# Editing a minibinder against glycine cleavage system H protein

The target is glycine cleavage system H protein from Pancrustacea: MRGLATLWKGVSRSFSVSSRLSQPLFFSEKHEWVDYDSGSDVATVGITDYAQAALGDIVYVQLPESDTKIKMGEECGALESVKAASELYSPISGIVVDKNVAVEDAPALINTSPEMDGWLFKLKIDATSTGDVKKLMTQDEYKKFLESQEADH

The starting binder is: PLSPEELLEALKADPALASPGEFVILFAEVGGTDPAELDRLLKEYSRVYRAWRSREMARRRARQ

The predicted pose of the binder on its target:
Amino acid sequence: MRGLATLWKGVSRSFSVSSRLSQPLFFSEKHEWVDYDSGSDVATVGITDYAQAALGDIVYVQLPESDTKIKMGEECGALESVKAASELYSPISGIVVDKNVAVEDAPALINTSPEMDGWLFKLKIDATSTGDVKKLMTQDEYKKFLESQEADH
Amino acid sequence: PLSPEELLEALKADPALASPGEFVILFAEVGGTDPAELDRLLKEYSRVYRAWRSREMARRRARQ
């Protein structure tokens, strides 16, 4: 008699597997994440779950316009809550190729889905900036970074 | 004493006076109580403020 293995096999076959490979995220000390697609040299930028929690409910977003050239560390936008205002900085250099208009229309999307649907802008990375992605933290390094700030004393 | 609509028009004329986050506070101070009104006015002011701030950022870059 077929049992659990048959059921598992059927469940596995009903799942759709995306053909797009996921890429590891990179992180800055300013709590920005970067999703770099090395195939297209396009990087997606957002803020971490830690950062959105620190800001509170976001009510306003200013994102960089398409075709804007941004240098790493340059102010390129703003995030505002009732509690606080924060400048948005880019963790890498590049040229803006897209912004998330859904976030401009509904800033709370950053609070509910900061590392997925709440992405902020996309950059085309030039050849001089490709190495700058490697200077960012991996997921594990970012977790240790957060722990080191909480382990004060 | 300003109404919420008069507050909005004053800030649209001079966005340097308050950000959209500050608008939320000022809305309550001028007697605004309706969340749907706040959402509508905040969206309108946010659009104006965003355009103004983009010009200010471009002006700063051009001066450097």

All structures and binding effects here are model predictions, and experiments might show something different.

## Candidate 1

What does Y49→H/R53→N do to the binder? In its helix 3, Y49 rests against target Y60, while R53 touches target Q62 and forms a salt bridge with target E75.

The pair is expected to hurt badly, and no reliable bound structure emerges. Asparagine lacks arginine's reach and charge, and histidine offers a smaller, more polar ring, so either could be responsible. The starting design remains the baseline.

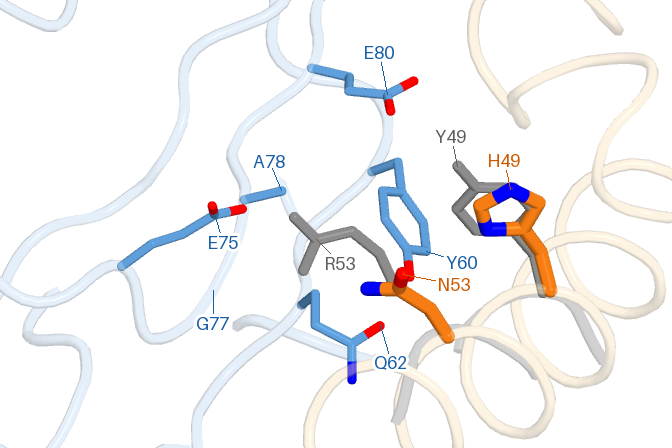
Y49→H/R53→N overlaid on the baseline pose near target Y60, Q62 and E75, with old side chains gray, new ones orange and target residues blue. Only one of the repeated predictions is pictured each time, with dashes for its possible hydrogen bonds; only those that persist from model to model count as bonds in the text.

## Candidate 2

How does G21→A/R50→K fare? Binder G21, in helix 2, hydrogen-bonds through its backbone to target E80. Binder R50, in helix 3, touches target Y60 and Q62, hydrogen-bonds to the V61 backbone and pairs with E104.

These edits are expected to hurt, leaving the binder's placement uncertain. Lysine keeps the charge but may be unable to reproduce the hydrogen bonding of arginine's flat, branched tip.

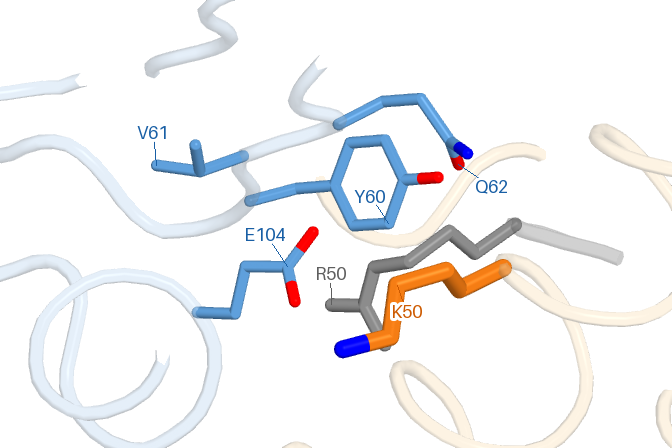
R50→K beside target Y60, V61, Q62 and E104.

## Candidate 3

What follows from P20→A/R61→Q? Binder P20, in helix 2, lies against target Y60, and binder R61, late in helix 3, forms a salt bridge with target E74.

Expect this to hurt greatly: the model finds no convincing docking. Alanine offers less nonpolar surface than proline, and glutamine is uncharged, so both sites may lose their hold.

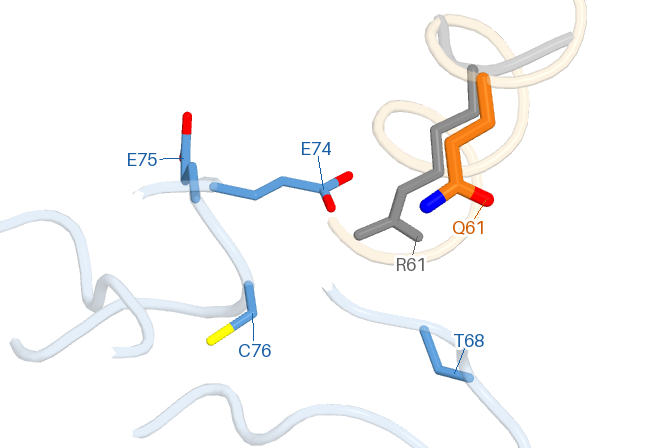
R61→Q overlaid on the baseline pose near target E74 and E75.

## Candidate 4

What about Y49→R/S54→K, both in helix 3? Binder Y49 contacts target Y60, and binder S54 hydrogen-bonds to target Q62.

The edits are expected to hurt severely, with no dependable pose. Although the target has several glutamates nearby, long positive side chains may be poor substitutes for an aromatic ring and a compact serine.

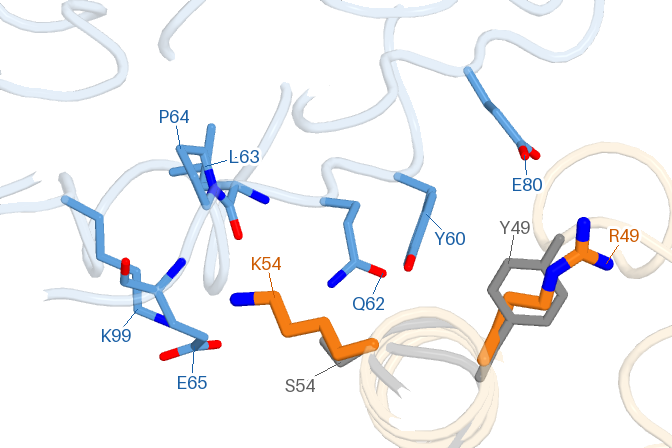
Y49→R/S54→K overlaid on the baseline pose near target Y60, Q62 and E65.

## Candidate 5

Where does S46→L/S54→N lead? These helix 3 serines meet target Y60 and Q62, respectively.

The pair is expected to hurt a great deal, and the complex cannot be modelled with confidence. Both replacements are larger than serine, so crowding is a possible cause.

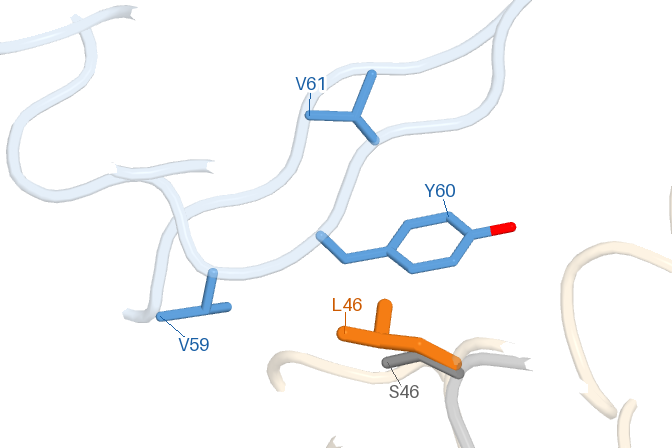
S46→L overlaid on the baseline pose near target V59, Y60 and V61.

## Candidate 6

What comes of G21→A/F27→Y/Y49→F? Binder G21 makes its backbone hydrogen bond to target E80, F27 in helix 2 has no lasting target contact, and Y49 leans on target Y60.

This combination is expected to help and becomes the baseline. A21 keeps the hydrogen bond and also nestles against target E80. F49 still meets target Y60, while Y27 stays clear of the interface. Alanine may fill a small gap and steady the helix, though the credit is shared. Its presence here also points to R50→K as the likelier problem in candidate 2.

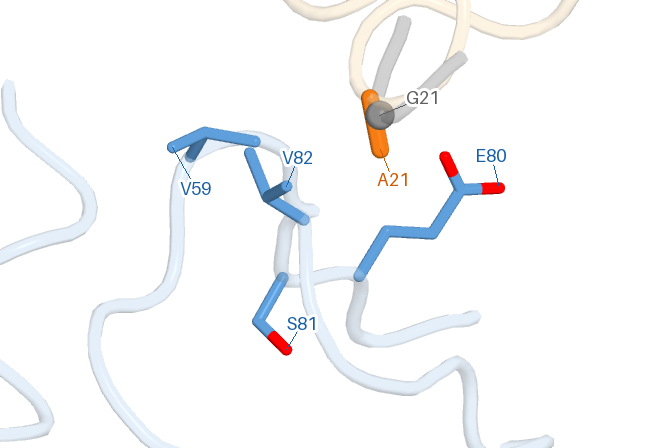
G21→A beside target E80, S81 and V82.

## Candidate 7

How does helix 3 respond to L42→Y/K43→T/R61→N? Binder L42 grazes target V59, and K43 grazes target D105. Binder R61 pairs with target E74 and hydrogen-bonds to the E75 backbone.

Together they are expected to hurt sharply, and no trustworthy pose results. As in candidate 3, position 61 loses its charge, a plausible common cause, though the other edits may contribute.

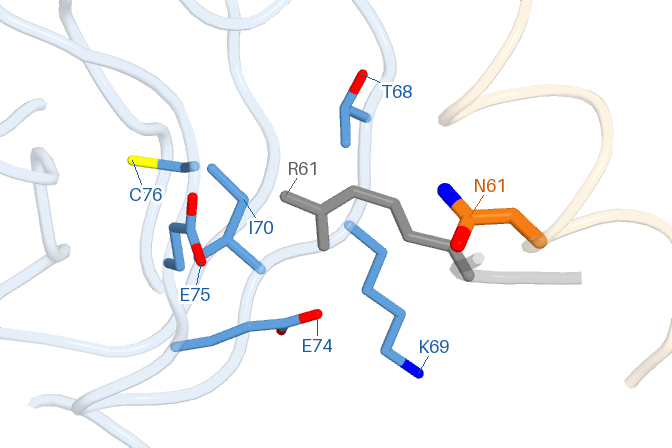
R61→N overlaid on the baseline pose near target T68, E74 and E75.

## Candidate 8

What happens with F49→I/R50→A/R53→T? Binder F49 touches target Y60, and R50 engages target Y60, V61, Q62 and E104. Binder R53 touches target Q62 and now forms salt bridges with both E75 and E80.

The set is expected to hurt heavily, leaving the binding mode unresolved. Removing an aromatic ring and both arginines probably strips the middle of helix 3 of packing and charge pairing at once.

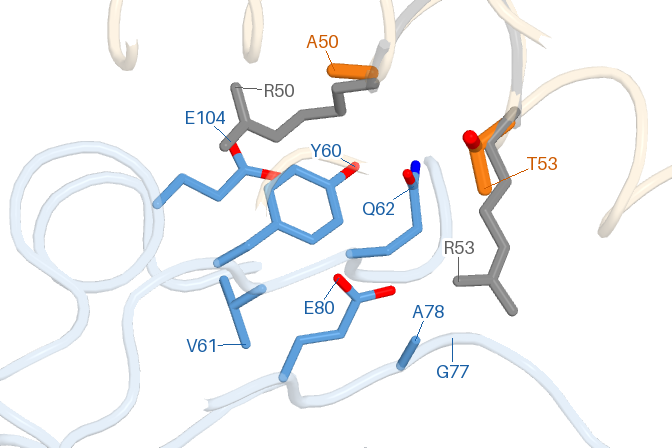
R50→A/R53→T overlaid on the baseline pose near target Y60, Q62, E80 and E104.

## Candidate 9

What is the effect of I25→L/S46→K/R53→L? Binder I25, in helix 2, touches target V82, and S46 touches target Y60. Binder R53 lies along target Q62 and pairs with E75 and E80.

These changes are expected to hurt. K46 keeps the contact with target Y60 and adds a hydrogen bond to the V59 backbone. However, L25 loses steady contact, and L53 retains only target Q62. The lost salt bridges and packing probably outweigh the new bond.

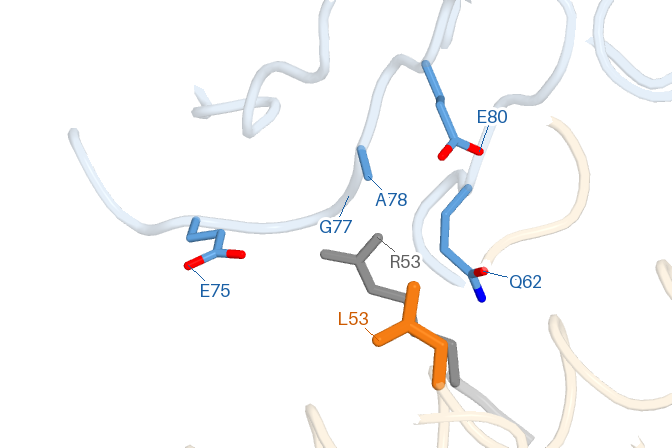
R53→L beside target Q62, E75 and E80.

## Candidate 10

What does L42→H/S54→A/R55→K bring to helix 3? Binder L42 only brushes target V59, S54 hydrogen-bonds to target Q62 and E65, and R55 makes no persistent target contact.

The edits are expected to help, giving a new baseline. H42 settles against target V59, and A54 gives up the hydrogen bonds but sits against target E65. K55 remains uninvolved. Closer packing and alanine's preference for helices may more than repay the lost bonds, though neither is tested alone.

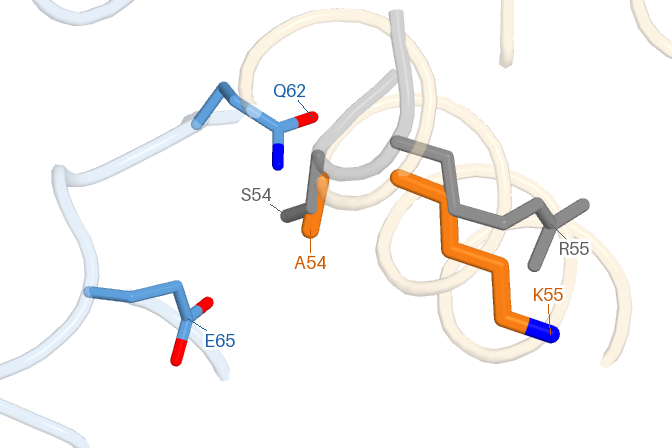
S54→A/R55→K with target Q62 and E65.

## Candidate 11

How does A21→D/A54→E turn out? These binder alanines lie against target E80 and E65, respectively.

Expect the pair to hurt badly, with no credible bound arrangement. Each edit puts a negative charge beside a target glutamate, making repulsion a likely explanation.

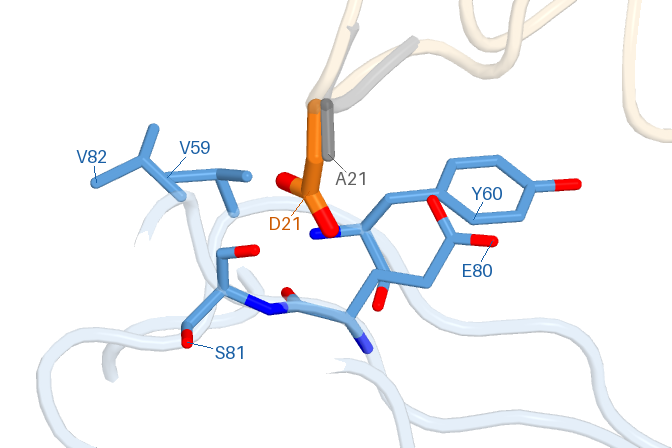
A21→D overlaid on the baseline pose near target E80, S81 and V82.

## Candidate 12

What results from V24→I/R59→A? Binder V24, in helix 2, touches target V82, while binder R59, in helix 3, has no regular target partner.

This pair is expected to help and is carried forward as the baseline. I24 reaches target V59 as well as V82, and binder R50 gains a backbone hydrogen bond to target Y60. A59 makes no steady contact. Isoleucine's extra carbon plausibly fills space between the target's valines, although an indirect effect of A59 remains possible.

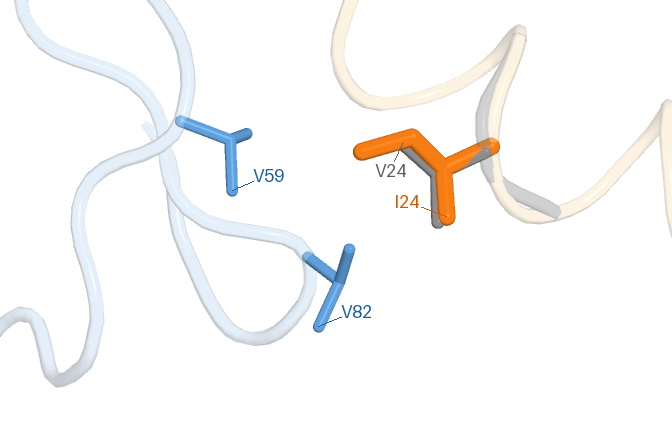
V24→I beside target V59 and V82.

## Candidate 13

What does A28→E/V30→I/A51→E do? Binder A28 and V30 sit in helix 2 and A51 in helix 3, all without sustained target contact.

The edits are expected to make little difference, so the baseline stays. The new side chains also remain off the interface, which may explain the tolerance. Binder R53 loses its salt bridge to target E75 without an evident cost.

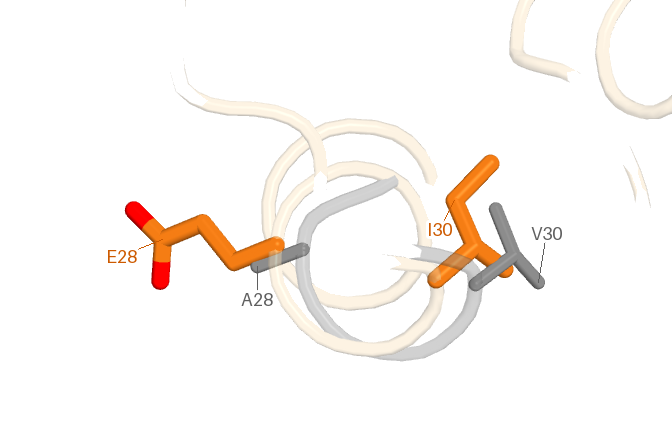
A28→E/V30→I, with no target residue close enough to be drawn.

## Candidate 14

How does R50→Q/M57→V play out in helix 3? Binder R50 holds target Y60, V61, Q62 and E104 through packing, hydrogen bonds and a salt bridge. Binder M57 covers target C76 and G77.

The pair is expected to hurt greatly. Q50 still touches target Y60 and keeps the backbone hydrogen bond to Q62, but loses V61 and E104. V57 loses steady contact, and binder R60 drops a salt bridge to target E75. Both replacements seem too short, and glutamine also lacks the charge.

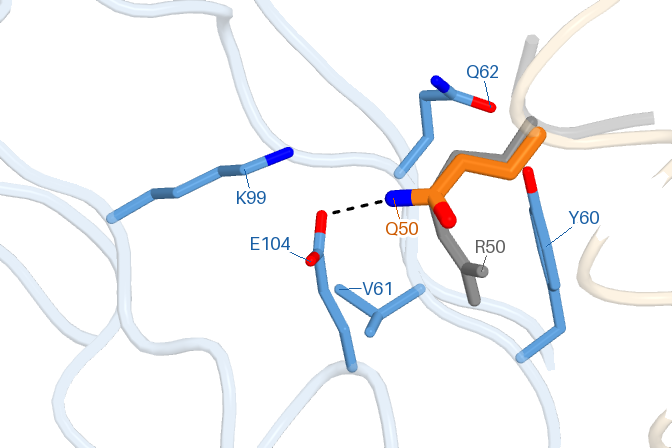
R50→Q beside target Y60, V61, Q62 and E104.

## Candidate 15

What follows from I24→A/A54→G? Binder I24 spans target V59 and V82, and binder A54 touches target E65.

These edits are expected to hurt severely, and the binder finds no reliable position. Alanine probably leaves a gap by the target's valines, while glycine removes a contacting methyl group and may loosen helix 3.

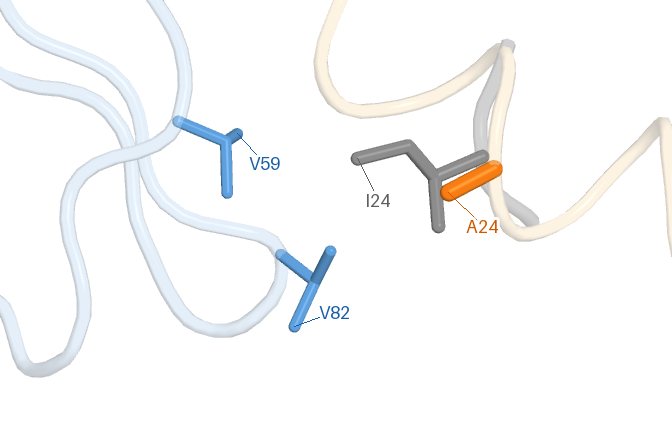
I24→A overlaid on the baseline pose near target V59 and V82.

## Candidate 16

What comes of S19→G/S46→R/F49→Y? Binder S19, in the loop before helix 2, hydrogen-bonds to target E80. Binder S46 and F49 both contact target Y60.

The combination is expected to hurt substantially. R46 and Y49 still touch target Y60, and R46 adds a hydrogen bond to the D105 backbone. But G19 loses target E80, binder A21 no longer nestles against it, and binder R50 loses its backbone bond to target Y60. The missing serine hydroxyl or the bulk at position 46 may shift the fit.

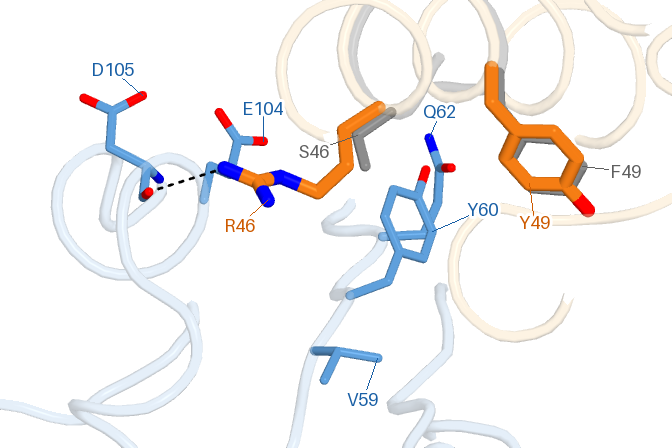
S46→R/F49→Y beside target V59, Y60 and D105.

## The final design

Candidate 12 is the best overall. It is predicted to bind far better than the start, with a confidently modelled interface, and carries G21→A/V24→I/F27→Y/L42→H/Y49→F/S54→A/R55→K/R59→A.

Its sequence is: PLSPEELLEALKADPALASPAEFIILYAEVGGTDPAELDRLHKEYSRVFRAWRAKEMAARRARQ

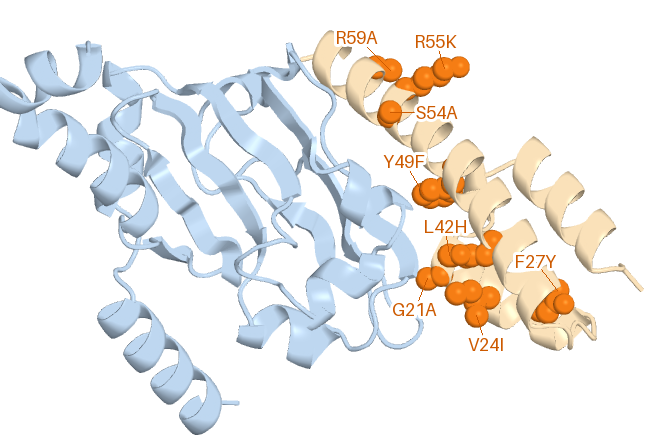
The final complex, with the target pale blue, the binder pale orange and side chains that differ from the start as orange spheres.

## What this target wants

The predictions favor close packing around target V59, Y60 and V82. On the binder, that means P20, an aromatic F49 and a small S46 around the tyrosine, with I24 and H42 against the valine patch. Binder M57 supplies a long nonpolar side chain over target C76 and G77.

They also favor arginines reaching the target's glutamates: binder R50 to E104 and the nearby backbone, R53 and R60 to E75, and R61 to E74. Beside target E80, they favor a hydrogen-bonding S19 and a compact A21, and beside target E65, another alanine at binder position 54.

Because edits come in groups, these individual preferences are inferences. The predictions argue against replacing R50, R53 or R61, enlarging position 46 or 54, trimming position 24 to alanine, and placing acidic side chains against the target's glutamates.